# Editing a nanobody against a C2 domain-containing protein

The target is a C2 domain-containing protein from Artiodactyla, possibly a single domain of it.

Target sequence: MELERKRRGEKFADKKPKVQLAISYKDAKLTILVKHMKNIHLPDGSAPSAHVEFYLLPYPSEARRRKTKSVPKCTDPTYNEIVVYDEVTELQGHVLMLIVKSKTTFVGAINIQLCSVTLNEEKWYPLGNSII

Starting nanobody, numbered sequentially along the chain: QVQLVESGGGLVQAGGSLRLSCAASRSTISDYFMGWYRQAPGKQRELVADIDIKGNTNYADSVKGRFTIARDNAKNTAYLQMNSLKPEDTAVYYCNAIRIFGGYENLWGQGTQVTVSS

Co-folded model of the target and the binder:
Amino acid sequence: MELERKRRGEKFADKKPKVQLAISYKDAKLTILVKHMKNIHLPDGSAPSAHVEFYLLPYPSEARRRKTKSVPKCTDPTYNEIVVYDEVTELQGHVLMLIVKSKTTFVGAINIQLCSVTLNEEKWYPLGNSII
Amino acid sequence: QVQLVESGGGLVQAGGSLRLSCAASRSTISDYFMGWYRQAPGKQRELVADIDIKGNTNYADSVKGRFTIARDNAKNTAYLQMNSLKPEDTAVYYCNAIRIFGGYENLWGQGTQVTVSS
Repeated sequence: MELERKRRGEKFADKKPKVQLAISYKDAKLTILVKHMKNIHLPDGSAPSAHVEFYLLPYPSEARRRKTKSVPKCTDPTYNEIVVYDEVTELQGHVLMLIVKSKTTFVGAINIQLCSVTLNEEKWYPLGNSII
Repeated sequence: QVQLVESGGGLVQAGGSLRLSCAASRSTISDYFMGWYRQAPGKQRELVADIDIKGNTNYADSVKGRFTIARDNAKNTAYLQMNSLKPEDTAVYYCNAIRIFGGYENLWGQGTQVTVSS
């Protein structure tokens, strides 16, 4: 009983939605390589046609929103695409807000503290259920 | 011009092994994120494995424990060691290289066929 639940828990953990990024910073230029996502679903459990939106806090605005292409009907899409923020003179105090959507439907989100990021390293980030 | 050339594909019996190589011409791979993708007939191209410039690796669930990606910056080559091959691994395998410093590049090889017979 306990062993079966433990093994099922380990299998279930591999099903959590996540996004793989590599973040670079040089000469006041912040570059985000958006590589892959895994296990993303619409609320009804179906495959989304997902794109990724970014904002750079504390100064969010539509002019500073960045977006990837959309990948149709895929739970494990590949992007291999960059988004760029110029004139970022320091990482301290900046938060990268990442929101996954299928058209207008929310799929997942994460906020990333840029001062804590290991640069030039691909890393999987868990996607949460809300924009906070 | 920068080109990626895959080699090492072929026909192998189930349970066998193959090692794929991806050599970059006239460019070092030290600044590139390297990856292997595959596409079976009638299916979309899918990630198999990738490796960043620091050597961190990532694998598709279907190949974990059987496949190993590696890079050799001195030989300007990335490798995919494929062990315990299954018929469902049959596909065209493509090498990918992505650079984000010094100008964005996203490069693909022409692909190499891997066929696993039962």

All structures here were computed, and every verdict on binding derives from those modelled interfaces rather than from measurement.

## D52Y

In the starting design, the first baseline, binder D52 in CDR2 lay against target E122 and hydrogen-bonded to its backbone, despite their like charges. Replacing it with tyrosine was predicted to be very harmful. The mutant could not be placed reliably on the target. A bulky ring probably could not reproduce the close approach of a short side chain to the backbone.

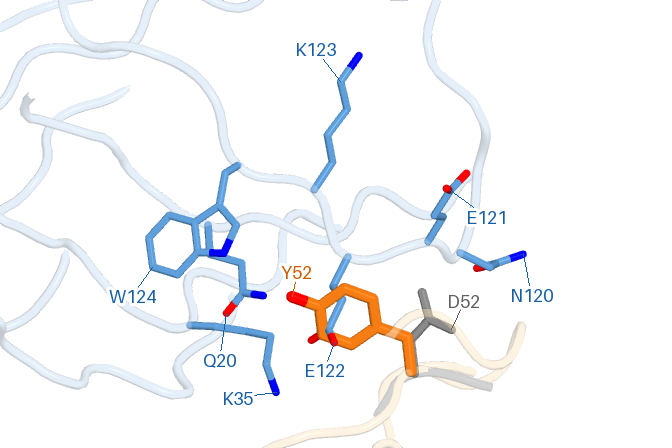
D52Y overlaid on the earlier pose near target K35, E121 and E122, with the old side chain gray, the new one orange and target residues blue. These views use one predicted model apiece and draw its polar contacts as dashes; the description keeps to bonds found in a majority of the models.

## N56Y

Binder N56, also in CDR2, rested against target E121 and formed a hydrogen bond with it. The tyrosine mutant was expected to be a much weaker binder, and its position on the target was uncertain. Tyrosine can donate a hydrogen bond too, but its hydroxyl may have reached too far to replace the compact amide.

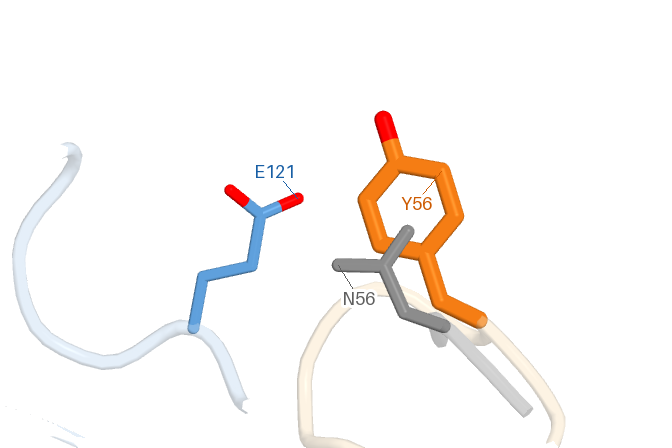
N56Y beside target E121.

## D52K

This edit reversed the charge of binder D52, which touched the acidic target E122 and bonded to its backbone. The predicted effect was severely harmful, and no dependable complex emerged. Although lysine might have paired with the glutamate, it cannot accept a hydrogen bond as aspartate does. The backbone bond plausibly mattered more than the charge mismatch.

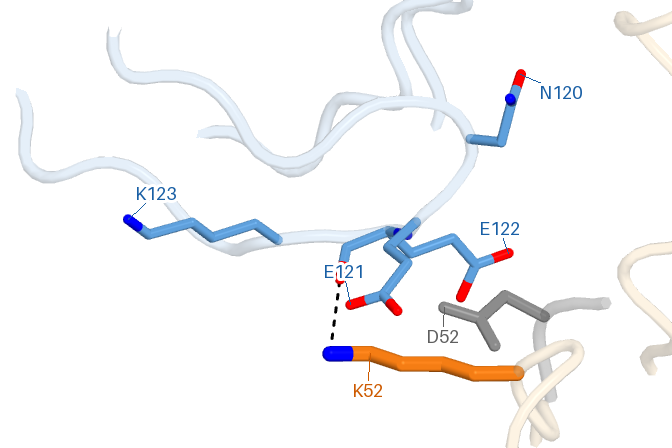
D52K with target N120, E121, E122 and K123.

## Y104F

In CDR3, binder Y104 leaned on target I82 and hydrogen-bonded to the backbone of target N80. Removing its hydroxyl was predicted to be helpful, and Y104F entered the baseline. The phenylalanine kept the I82 contact without the hydrogen bond. The ring therefore seemed to be the useful part, while the hydroxyl may not have repaid the cost of shedding its water.

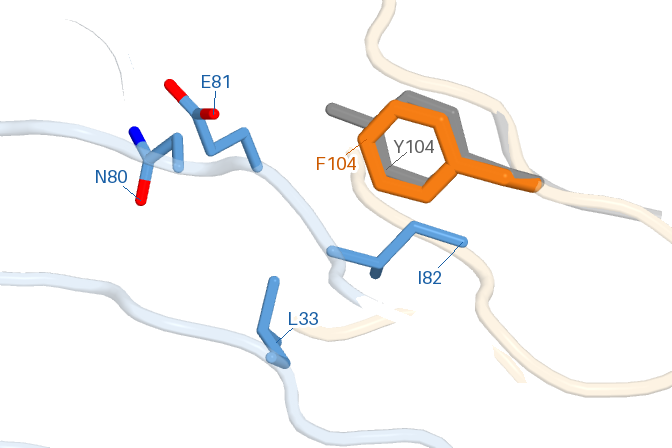
Y104F with target L33, N80, E81 and I82.

## F104I

The new binder F104, in contact with target I82, was next exchanged for isoleucine. A far weaker binder was expected, with no trustworthy docking arrangement. Hydrophobicity alone was apparently insufficient: a shorter, branched side chain may have missed the surface that either flat aromatic ring had covered.

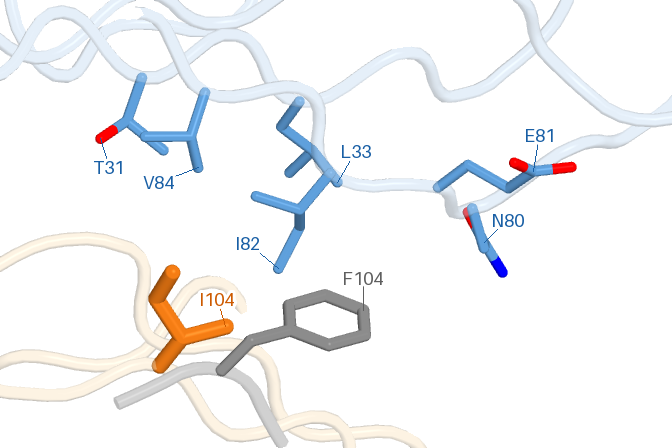
F104I with target L33, N80, I82 and V84.

## D52Y/Y59F

Two CDR2 residues changed together: binder D52, bonded to the backbone of target E122, and binder Y59, whose own backbone bonded to target K38. The pair was predicted to be strongly harmful and left the binding geometry unresolved. D52Y had been damaging by itself and could account for this, so little was learned about Y59F.

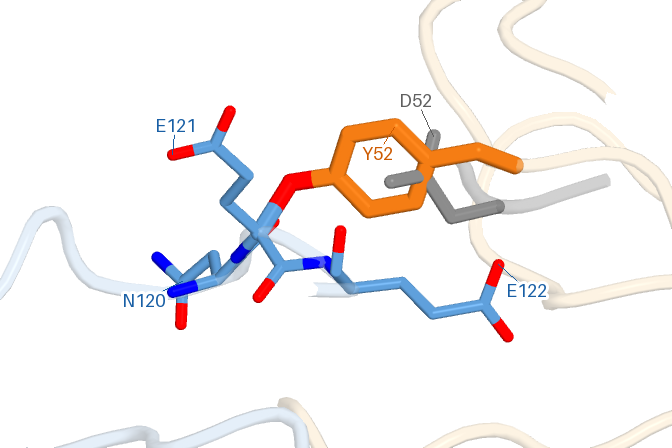
The D52Y edit with target N120, E121 and E122.

## F101A

Binder F101 in CDR3 lay against target S24 and N120 before being trimmed to alanine. This mutant was expected to be a stronger binder, and the baseline now carried F101A alongside Y104F.

The alanine only grazed S24. Elsewhere, the model lost a salt bridge from binder K54 to target E121 and the bond from the binder Y59 backbone to target K38. These contacts did not explain the gain, though a large ring may have fitted awkwardly beside two small polar residues.

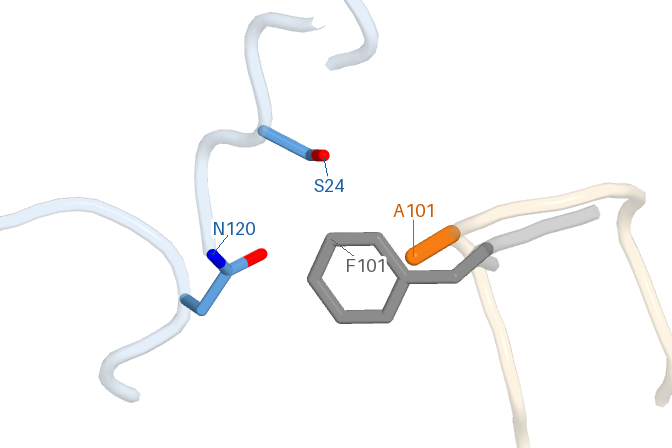
F101A with target S24 and N120.

## I100N

The neighbouring binder residue, I100, nestled against target S24 and L33. Asparagine in its place was predicted to do great harm, and the model offered no credible placement. The two side chains are similar in size, so the likely problem was polarity: an amide facing leucine gives up water without gaining a hydrogen-bond partner there.

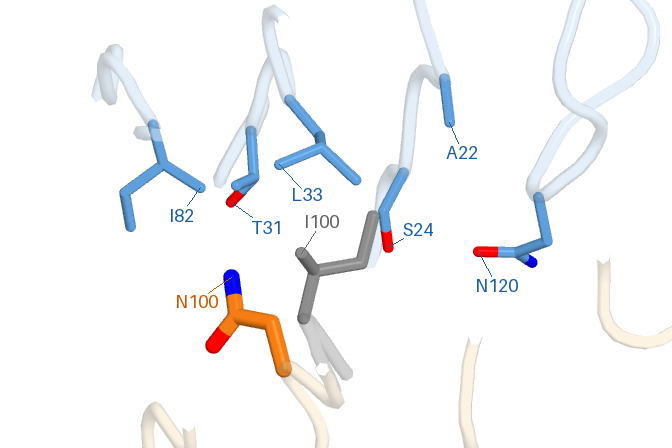
I100N overlaid on the earlier pose near target A22, S24, L33 and I82.

## F33Y/N58S

Binder F33 in CDR1 touched target A22, L33 and E122, while binder N58 in CDR2 rested on target W124. Together, the edits were predicted to be very helpful, and both joined the baseline.

Y33 kept the ring's contacts and added a hydrogen bond to the backbone of target N120. S58 stayed against W124 and hydrogen-bonded to both it and target Q20. Binder D50 traded its bond to target H36 for one to Q20, and the binder Y59 backbone regained target K38. Better-placed polar groups probably drove the gain, but neither edit was tested alone, so the credit could not be divided.

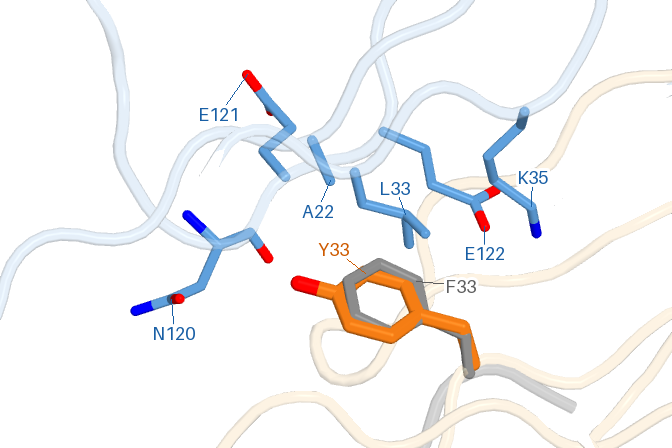
The F33Y edit with target A22, L33, N120 and E122.

## Y33I

Isoleucine then replaced binder Y33, which covered target A22, L33 and E122 and bonded to the target N120 backbone. The result was expected to bind much more weakly.

I33 merely brushed target A22, L33, K35 and E122, and the N120 bond was gone. Binder I100 picked up a contact with A22, but binder D50 lost its bond to target Q20. Isoleucine seemed too short to fill the space occupied by an aromatic ring.

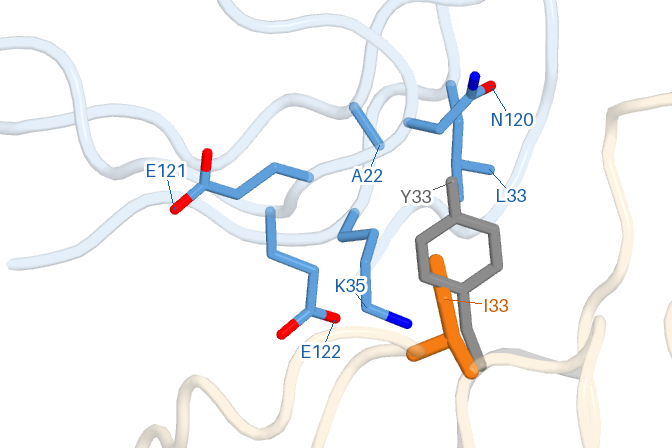
Y33I with target A22, L33, K35 and E122.

## D52T

Binder D52 still touched target E122 and bonded to its backbone when it was changed to threonine. Even this small, polar replacement was predicted to be highly harmful, leaving no convincing bound structure. With tyrosine and lysine also disfavored, neither bulk nor charge reversal alone explained the pattern. The site probably depended on the particular reach and geometry of aspartate's carboxylate.

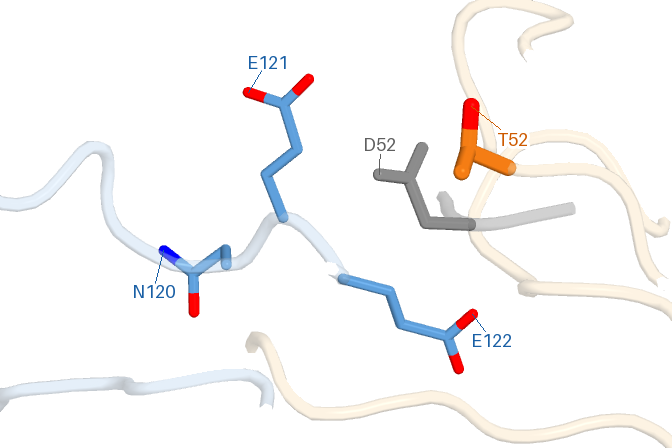
D52T with target N120, E121 and E122.

## D50P

In CDR2, binder D50 formed a salt bridge with target K35 and a hydrogen bond with target Q20, close to the like-charged target E122. With proline here, a far weaker binder was expected, and its orientation could not be established. Proline can make neither side-chain interaction, and its constrained backbone may also have distorted the local structure.

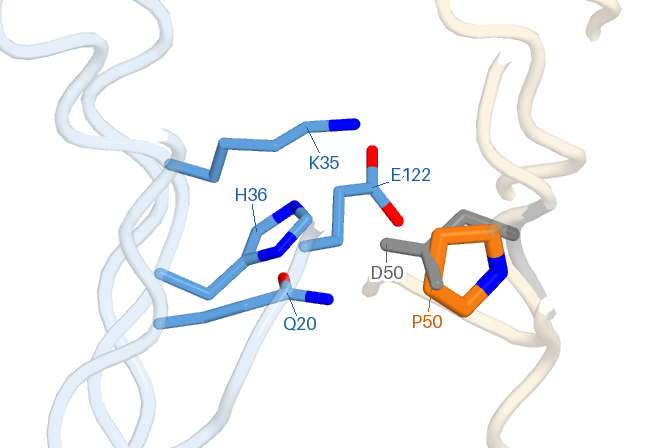
D50P overlaid on the earlier pose near target Q20, K35, H36 and E122.

## N56I/F104R

This mutant altered binder N56, hydrogen-bonded to target E121, and binder F104, seated against target I82. Great harm was predicted for the combination, which found no reliable fit. One edit put a nonpolar group opposite a carboxylate, and the other put a charge opposite a hydrocarbon. Either mismatch could have been responsible.

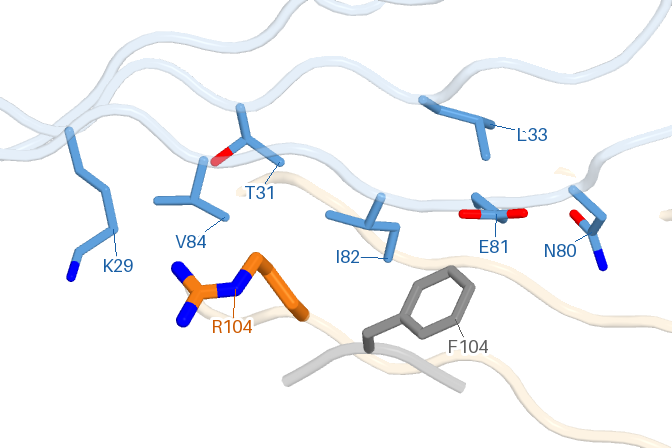
The F104R edit with target L33, N80, E81 and I82.

## Y33R/N96F

Binder Y33 lay across target A22, L33 and E122 and bonded to the target N120 backbone, whereas binder N96 in CDR3 only skimmed target N80. Changing both was expected to give a much weaker binder, and the complex was poorly defined. Arginine may have suited the nonpolar A22 and L33 badly, even with E122 nearby. Crowding by F96 was also possible, and the two effects could not be separated.

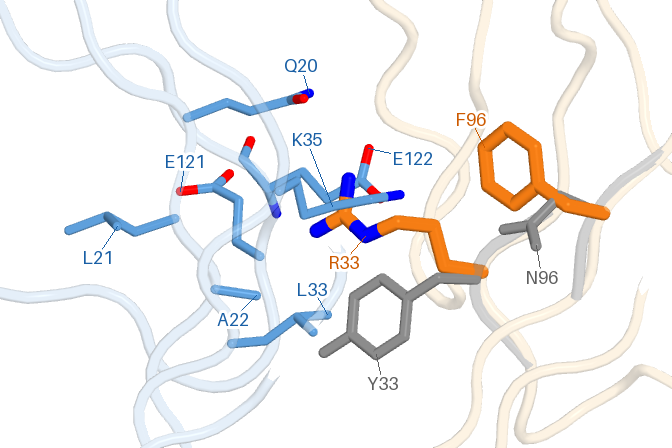
Y33R/N96F overlaid on the earlier pose near target A22, L33, K35 and E122.

## D50E/N106L

Binder D50 paired with target K35 and Q20, and binder N106 in CDR3 hydrogen-bonded to the backbone of target N80. The two edits were predicted to be very harmful together, with no secure binding mode. Glutamate kept the charge but may have overshot its partners or come nearer to target E122, while leucine removed a hydrogen-bonding amide. Neither could be singled out.

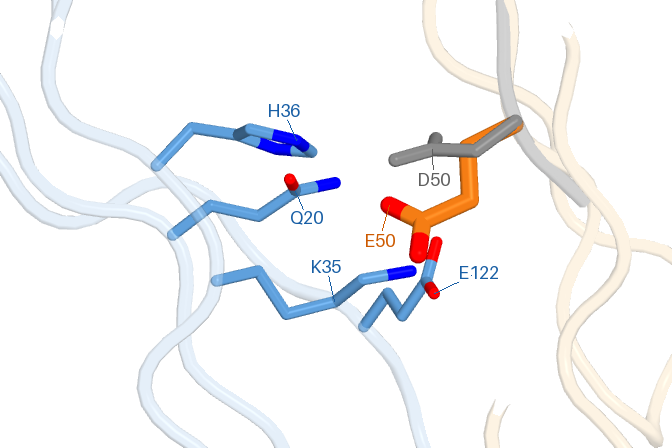
The D50E edit overlaid on the earlier pose near target Q20, K35, H36 and E122.

## The resulting design

The best design was the last baseline, F33Y/N58S/F101A/Y104F. It had a confidently modelled interface and was expected to be a much stronger binder than the starting nanobody.

Final sequence: QVQLVESGGGLVQAGGSLRLSCAASRSTISDYYMGWYRQAPGKQRELVADIDIKGNTSYADSVKGRFTIARDNAKNTAYLQMNSLKPEDTAVYYCNAIRIAGGFENLWGQGTQVTVSS

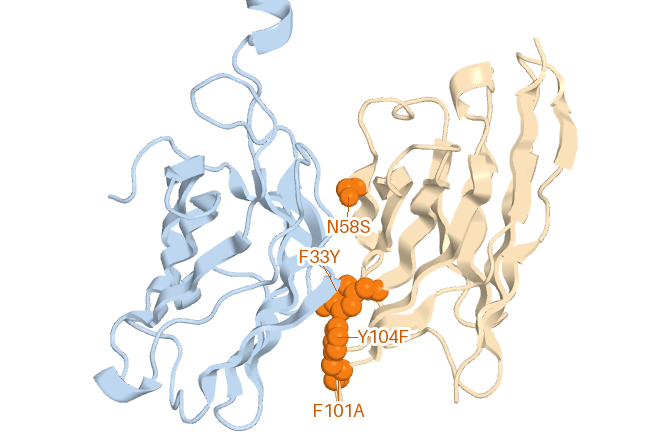
The whole final complex, with the target pale blue, the binder pale orange and side chains that differ from the start as orange spheres.

## What the target asks of a binder

Over the nonpolar target residues A22, L33 and I82, the predictions favored aromatic rings at binder positions 33 and 104 and a hydrophobic isoleucine at 100. Tyrosine at 33 could also reach the target N120 backbone, whereas phenylalanine was preferred at 104. At 101, alanine fared better than a large ring.

Along the polar part of the site, they favored short hydrogen-bonding side chains in CDR2: D50 for target K35 and Q20, D52 for the target E122 backbone, and N56 for target E121. S58, facing target Q20 and W124, was supported only in combination with Y33.

Other contacts completed the modelled interface without being tested singly. Binder Y37 and L47 met target H36, binder Y59 and D61 engaged target K38, and binder K54 bonded to the target L119 backbone. Binder I98 lay against target L33 and N80, and binder Y37 and N106 also bonded to N80.

The predictions argued against swapping the rings at 33 or 104 for isoleucine, making 100 polar, or placing proline at 50 or tyrosine at 56. Above all, they favored leaving D52 alone, since every replacement tried was strongly disfavored despite the aspartate's acidic neighbour on the target.